Reshaping a minibinder for an ArsR family regulator

The surface covered by the binder lay mostly at the two ends of the target chain: a lysine- and arginine-bearing stretch near the N terminus, and a C-terminal helix and tail presenting two adjacent phenylalanines. The target was an ArsR family transcriptional regulator from Nitrososphaerota, and the binder a helical protein of 94 residues. All structures and outcomes here were computed, and none came from an assay.

Target sequence: MIIKSERLKRAILAAMADTELQKILDAVMHQSKSVNQIIRETDVSHTTAYRKMRWLVEEKLLIVDKIEITEDGKKSSLFRTVLKSFNVRYEYNNVVIEAEQNINALRKITEKFFSLDVR

Starting binder: DDDNYKILRDPRYRREIRRILGGDEEAIRRFYRALRRHLRRGQRRFRRVRRRFRGDPARLERELNAAYKRFMDEHDRLLDRYLDDKQYEAYMMI

Predicted starting complex, target first:
């Protein structure tokens, strides 16, 4: 799909330019993961991971896919990417971004429209 | 019936959509009518796909994925029809 939102286009470009953001997105491309799993797999510091993941959620590049209960009885959010791939074309003072949606994130986003599970 | 759809029922979404449309009651009614119609069509399509392909899990998955993509593409076209660029940006951030 062609990205129409200027805010989202800027966020995509920022994420493509940032190695730590790329690592975080790559870690959850195919499977939702907790912050701790992401930290272990990416070697990004705790402080950096929390800050950058919060930004990714705020910019709609990451979603909470589900919530698990850990052994401690604590809630742990599992995160998933919204987009699967990007194609960026810079063309005469214009940035065109074509993105492929992550189908698992698309299903989750669609659920917010309905009171019951769409099953 | 209208209460069965989360985006129509949730007071937070209703408040944000009202704000985005500037409190224009006629625009709000038109938008919600279009949105409700879109939601009904989508739900019927998902149910039909589930029934038709119940015996073929791999095909069911592919057909549901196509239906989800179509639903969101149609939603985006609805937004383009009813919202200007500033309103579209605000809606995307709800």
């Amino acid at each position: 799909m062609i990205i129409k939102s200027e805010r989202l286009k800027r966020a995509i470009l920022a994420a493509m330019a940032d190695t730590e953001l790329q690592k975080i997105l790559d870690a959850v491309m195919h499977q939702s993961k907790s912050v701790n799993q992401i930290i272990r797999e990416t070697d990004v510091s705790h402080t950096t991971a929390y800050r950058k993941m919060r930004w990714l959620v705020e910019e709609k590049l990451l979603i909470v896919d589900k919530i698990e209960i850990t052994e401690d009885g604590k809630k742990s959010s599992l995160f998933r990417t919204v987009l699967k791939s990007f194609n960026v074309r810079y063309e005469y003072n214009n940035v065109v971004i074509e993105a492929e949606q992550n189908i698992n994130a698309l299903r989750k986003i669609t659920e917010k429209f309905f009171s019951l599970d769409v099953r | 019936d209208d209460d069965n759809y989360k985006i129509l029922r949730d007071p937070r979404y209703r408040r944000e959509i009202r704000r985005i449309l500037g409190g224009d009651e006629e625009a709000i009614r038109r938008f919600y009518r279009a949105l409700r119609r879109h939601l009904r069509r989508g739900q019927r399509r998902f149910r039909r796909v589930r029934r038709r392909f119940r015996g073929d899990p791999a095909r069911l998955e592919r057909e549901l994925n196509a239906a989800y993509k179509r639903f969101m593409d149609e939603h985006d076209r609805l937004l383009d029809r009813y919202l200007d660029d500033k309103q579209y940006e605000a809606y995307m951030m709800i």

Each variant carried several swaps in the binder and was compared with the current lead, the best design up to that point, beginning with the starting binder.

The first variant combined Gly42 to Asn in helix 2 with Met92 to Leu in helix 4. Gly42 had no lasting target contact, and Met92 grazed target Lys60. If tested, this variant was expected to come out far behind the current lead. No reliable binding arrangement emerged, which such sparse contacts did not explain.

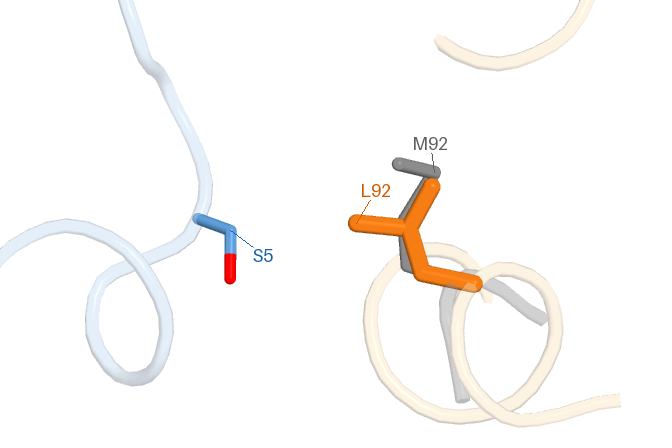
Met92 to Leu beside target Ser5, with the old side chain gray, the new one orange and the target blue. Dashes in these pictures mark polar contacts in a single prediction; the text follows the consensus of the predictions, so the two can differ.

Next, Met92 to Leu accompanied Tyr5 to Met in the N-terminal loop and Gln43 to Ala in helix 2. Tyr5 rested on target Phe114, which Gln43 brushed. The predicted affinity trailed that of the current lead by a wide margin. The binder could not be placed with confidence, and no single swap could be blamed.

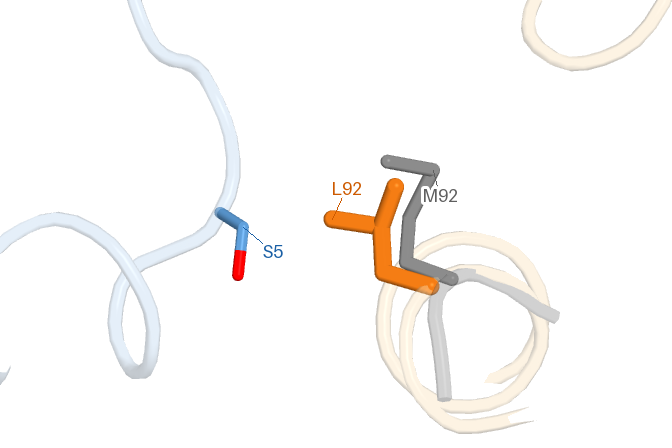
Met92 to Leu, shown with target Ser5.

Tyr5 to Met and Gln43 to Ala, both beside target Phe114, were then tried as a pair. This variant was predicted to bind much less avidly than the current lead. Its placement was again uncertain, so Leu92 was not needed for the loss. Trimming two neighbors of one ring may have removed too much support in this background.

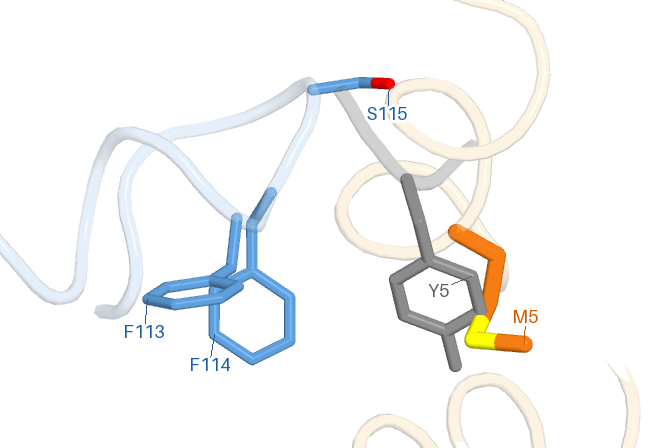
Tyr5 to Met near target Phe113, Phe114 and Ser115.

Another variant joined Tyr5 to Met with Tyr82 to Glu in helix 3 and Met93 to Gln in helix 4. Tyr82 had no regular target partner, while Met93 lay against target Arg7 and Lys60. With these swaps, affinity was predicted to fall steeply. No dependable complex formed to show why.

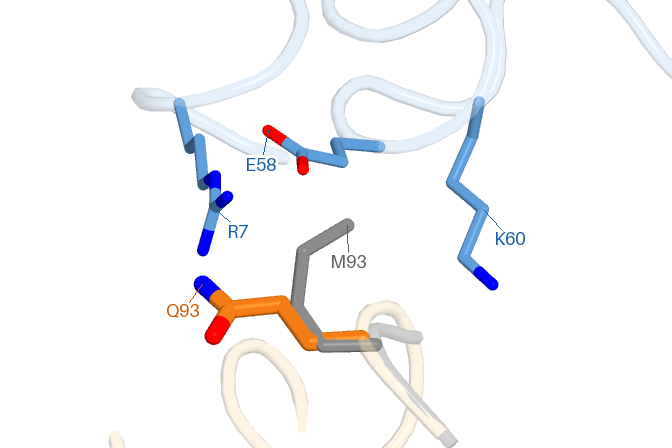
Met93 to Gln among target Arg7, Glu58 and Lys60.

Arg9 to Gln in the loop came with Asn65 to Tyr and Lys69 to Ile in helix 3. Asn65 touched target Ile103 and hydrogen-bonded to target Arg107, while Arg9 and Lys69 skimmed target Ser115 and Leu106, respectively. In a test, the variant was expected to finish about level with the current lead, which was retained. The binder sat differently, however, with Gln9 free, Tyr65 against target Met1, Leu8, Leu83 and Gln101, and Ile69 against target Lys60. The more hydrophobic side chains perhaps suited another patch.

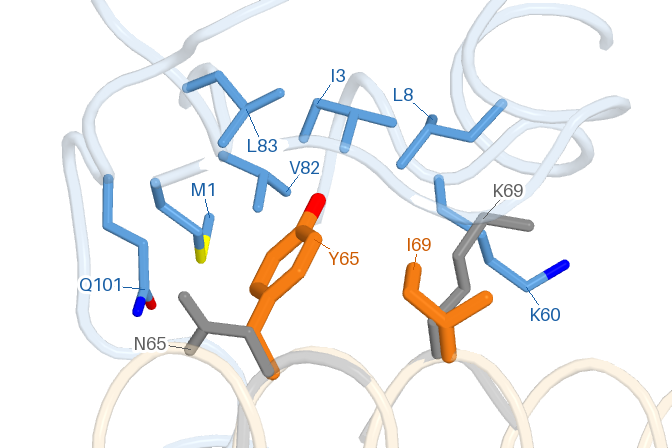
Asn65 to Tyr and Lys69 to Ile with target Met1, Leu8, Lys60, Leu83 and Gln101.

Asn4 to Val was paired with His75 to Ser. Asn4 made backbone hydrogen bonds to target Ser115, and His75 in helix 3 leaned on target Phe113. The computed affinity fell far short of the current lead's. No clear binding mode remained, possibly because serine was too small to cover the phenylalanine, or because branched valine disturbed the loop.

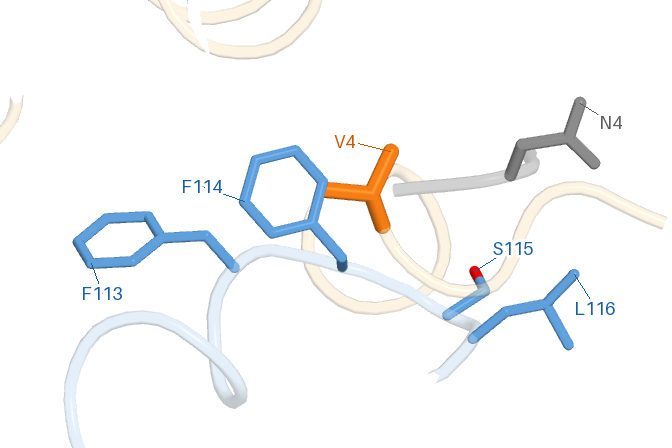
Asn4 to Val near target Phe113, Phe114, Ser115 and Leu116.

Lys6 to Tyr and Arg9 to Tyr replaced two positive charges in the loop with rings. Both old residues touched target Ser115, Arg9 only faintly, and Lys6 paired its backbone with that of target Phe113. The variant was predicted to bind far less avidly than the current lead. It found no convincing position, and the bulky rings may have hindered the backbone pairing.

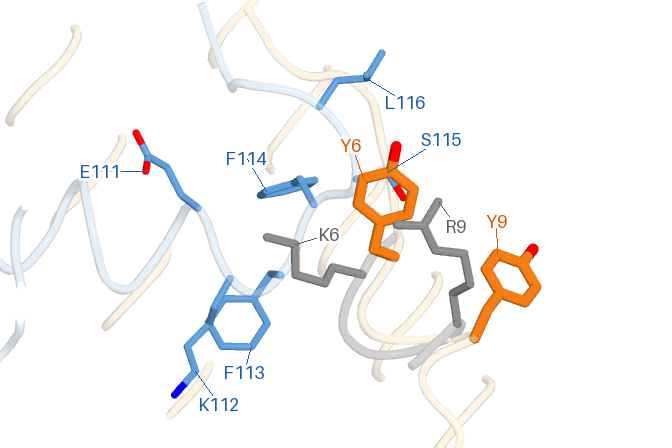
Lys6 to Tyr and Arg9 to Tyr along target Glu111 through Leu116.

Asn4 to Glu, Gln43 to Ala and Met72 to Ala came next. Asn4 bonded to target Ser115, Gln43 brushed target Phe114, and Met72 in helix 3 lay across target Leu106 and Phe113. With these swaps, affinity was predicted to increase, and all three passed into the current lead. Glu4 only grazed target Ser115, Ala43 made no lasting contact, and Ala72 kept target Leu106. Elsewhere, binder Tyr13 reached target Phe113 and binder Tyr68 hydrogen-bonded to target Glu111, although binder Arg50 lost its bond to target Arg119 and approached the like charge of target Arg107. Smaller side chains may have let the target's rings settle differently, but no swap was isolated.

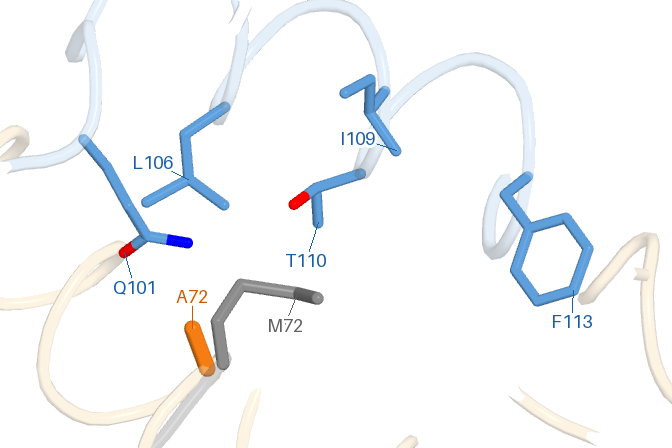
Met72 to Ala facing target Leu106, Ile109, Thr110 and Phe113.

On this background, Glu4 to Tyr and Tyr5 to Asp joined Glu89 to Asp. The two loop residues now only skimmed the target's tail, whereas Glu89 in helix 4 hydrogen-bonded to target Ser5 and the backbone of target Glu6. If tested, the variant was expected to land far behind the current lead. Its placement was unresolved. Asp89 may have been too short for those bonds, and Asp5 ill suited to a neighboring phenylalanine.

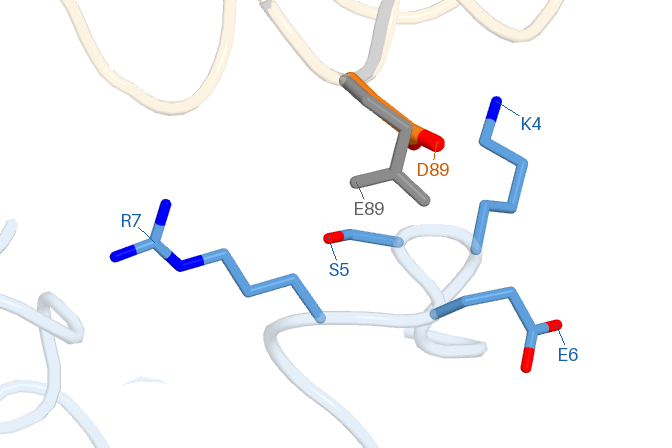
Glu89 to Asp beside target Lys4, Ser5, Glu6 and Arg7.

Glu4 to Gln and Tyr5 to Leu altered the same loop positions, while Asp76 to Gln in helix 3 replaced a salt-bridge partner of target Lys4. The modelled affinity lay well below that of the current lead. No trustworthy complex appeared, and the lost charge pair was one plausible cause.

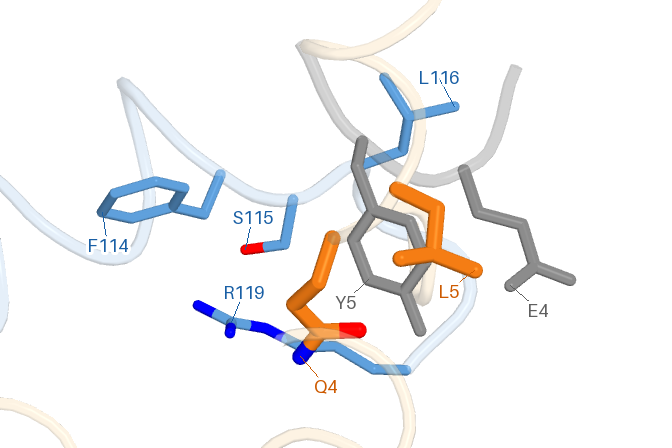
Glu4 to Gln and Tyr5 to Leu near target Phe114, Ser115, Leu116 and Arg119.

Glu4 to Lys was combined with Arg50 to Trp in helix 2 and Tyr88 to Met in helix 4. Glu4 grazed target Ser115, Arg50 stood near target Arg107, and Tyr88 covered target Lys4 and Ser5. This variant was predicted to bind much more weakly than the current lead. The binder shifted, with its new Lys4 making a backbone hydrogen bond to target Ser115, Trp50 meeting target Ile69 and Lys75, and Met88 disengaged. Any relief of charge repulsion was apparently outweighed.

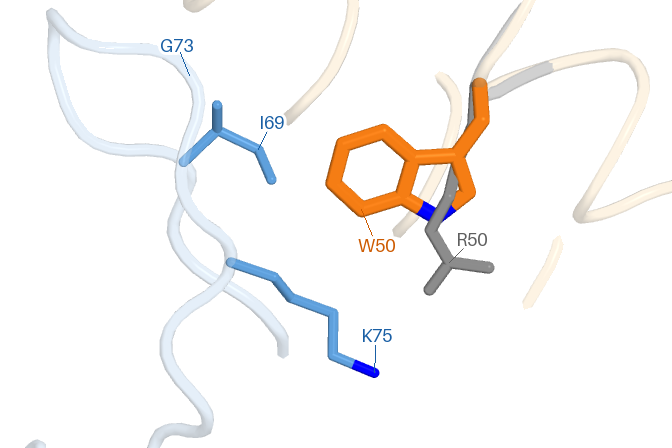
Arg50 to Trp with target Ile69, Gly73 and Lys75.

His75 to Tyr and Asp80 to Gly both fell in helix 3. His75 now rested on target Phe114, and Asp80 formed a salt bridge with target Lys4. Given these swaps, affinity was expected to decrease from that of the current lead. Tyr75 met target Phe113 instead, Gly80 scarcely reached the lysine, and binder Ile7 and Tyr13 lost contacts with target Phe114 and Phe113, respectively. The missing charge or crowding by the larger ring could have been responsible.

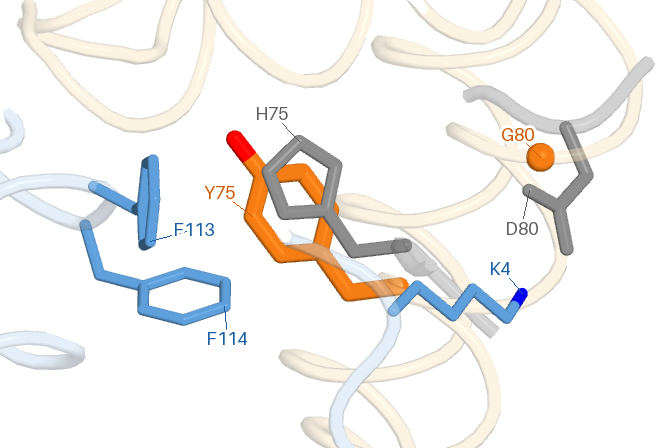
His75 to Tyr and Asp80 to Gly with target Lys4, Phe113 and Phe114.

Tyr13 to Leu in helix 1 accompanied Phe71 to Arg in helix 3. Tyr13 touched target Phe113, and Phe71 pressed against target Thr110 and Phe114. If tested, the variant was expected to come out far behind the current lead. No credible arrangement emerged, perhaps because arginine brought a charge into a hydrophobic cluster.

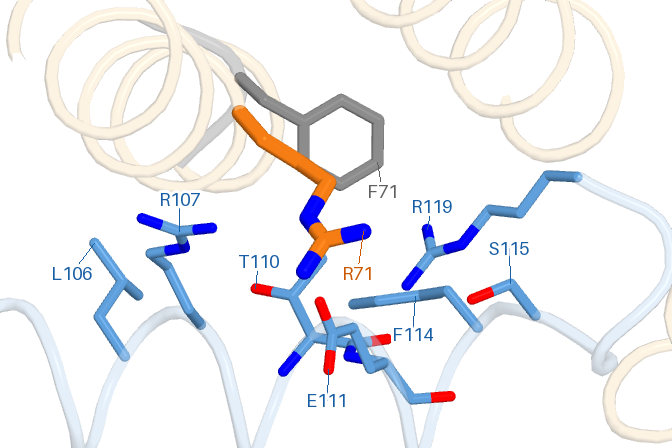
Phe71 to Arg near target Leu106, Arg107, Thr110 and Phe114.

Asp76 to Ser and Asp80 to Tyr replaced both carboxylates that paired with target Lys4. The computed affinity trailed far behind the current lead's. Ser76 lost steady contact, and Tyr80 merely lay against the lysine, suggesting that a ring could not substitute for charge pairing here.

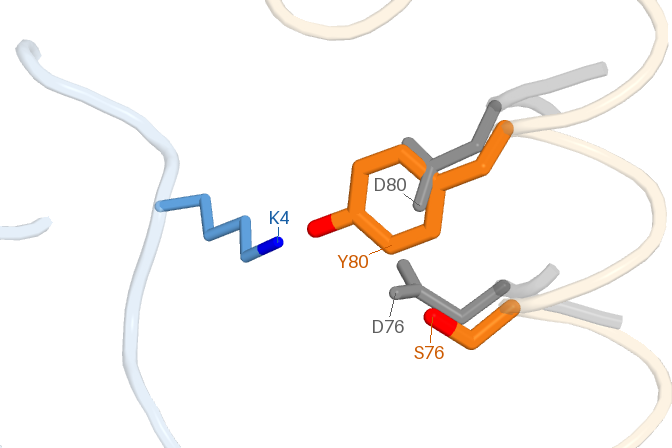
Asp76 to Ser and Asp80 to Tyr beside target Lys4.

Tyr5 to Met and Met93 to Gln were then applied together. Tyr5 skimmed target Phe114 and Ser115, and Met93 lay against target Arg7 and Lys60. The variant was predicted to bind more avidly than the current lead and took its place. Met5 settled on target Phe114, Gln93 hydrogen-bonded to target Arg7, and binder Glu4 and Lys6 paired their backbones with target Ser115 and Phe113, respectively. Flexible methionine may have eased the loop into place, while an amide plausibly suited the arginine. The same swaps had fared badly before, which implicated either the accompanying Tyr82 to Glu or the earlier background.

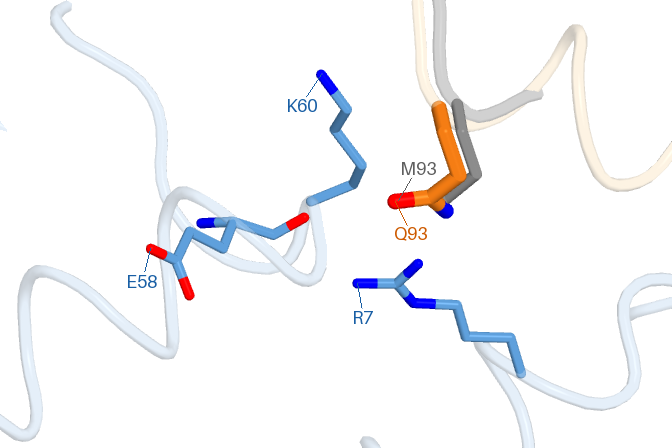
Met93 to Gln with target Arg7, Glu58 and Lys60.

Glu4 to Phe came with Ala43 to Gln. Glu4 shared a backbone hydrogen bond with target Ser115, and Ala43 now touched target Phe114. With these swaps, affinity was predicted to drop sharply from that of the current lead. The binder's position became uncertain, and either larger side chain may have crowded the target's tail.

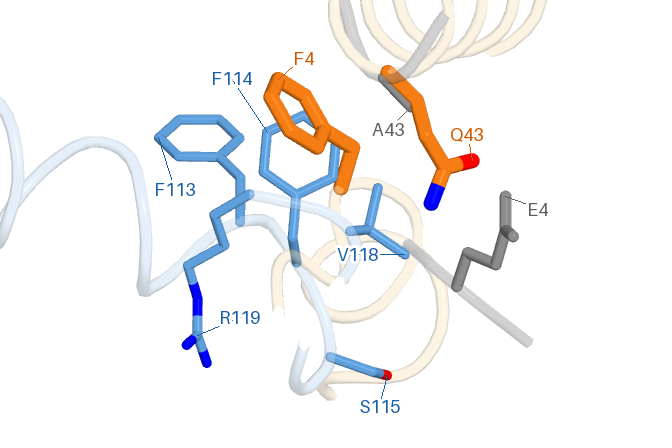
Glu4 to Phe and Ala43 to Gln near target Phe113, Phe114 and Ser115.

Phe46 to Val in helix 2 was paired with Asp80 to Phe. Phe46 covered target Thr110 and Phe114, and Asp80 bridged to target Lys4. In a test, this variant was expected to finish far behind the current lead. No reliable complex formed, possibly because hydrophobic cover and a charge pair were removed together.

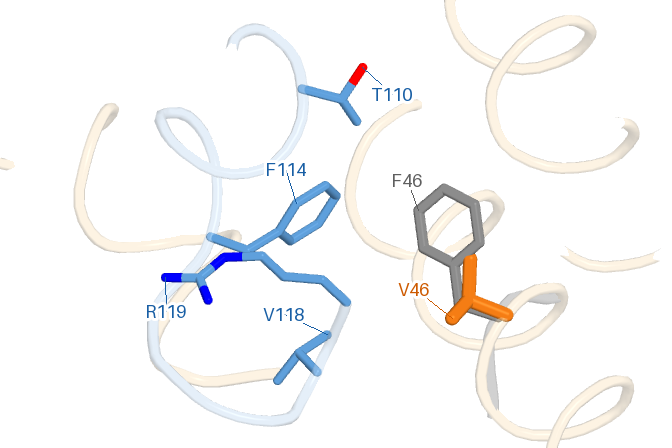
Phe46 to Val with target Thr110, Phe114, Val118 and Arg119.

Glu26 to Ala in helix 2 joined Asp80 to Thr and Met92 to Leu. Glu26 had no regular target partner, Asp80 paired with target Lys4, and Met92 grazed target Lys60. The modelled affinity fell far below the current lead's, and no binding mode could be trusted. The lost salt bridge was a plausible cause, though every variant containing Leu92 had also fared poorly.

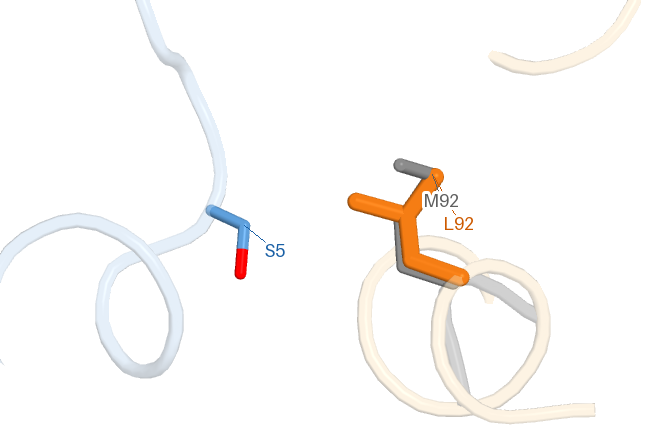
Met92 to Leu next to target Ser5.

The best design overall carried Asn4 to Glu, Tyr5 to Met, Gln43 to Ala, Met72 to Ala and Met93 to Gln. It had a confidently modelled interface and was predicted to bind far better than the starting binder.

Final binder: DDDEMKILRDPRYRREIRRILGGDEEAIRRFYRALRRHLRRGARRFRRVRRRFRGDPARLERELNAAYKRFADEHDRLLDRYLDDKQYEAYMQI

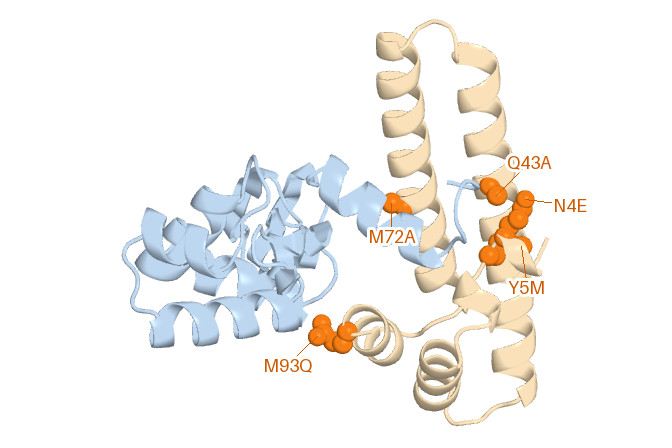
The final complex, with the target pale blue, the binder pale orange and the changed side chains as orange spheres.

The predictions favored enclosing target Phe113 and Phe114 with hydrophobic or aromatic side chains, supplied by binder Met5, Ile7, Leu39, Phe46, Phe71 and His75, alongside small alanines at 43 and 72. Binder residues 4, 6 and 7 paired their backbones with the same stretch, while binder Arg50 bonded to the end of the tail and binder Glu61, Asn65 and Tyr68 engaged target Arg107. At the target's other end, the favored chemistry was largely polar: binder Asp76 and Asp80 for target Lys4, binder Tyr88 and Glu89 for target Ser5, and binder Gln93 for target Arg7. Although no swap was tried alone, the predictions argued against removing either aspartate, shortening Glu89, adding rings at binder positions 4 or 6, or exchanging the binder's interface phenylalanines for small or charged residues.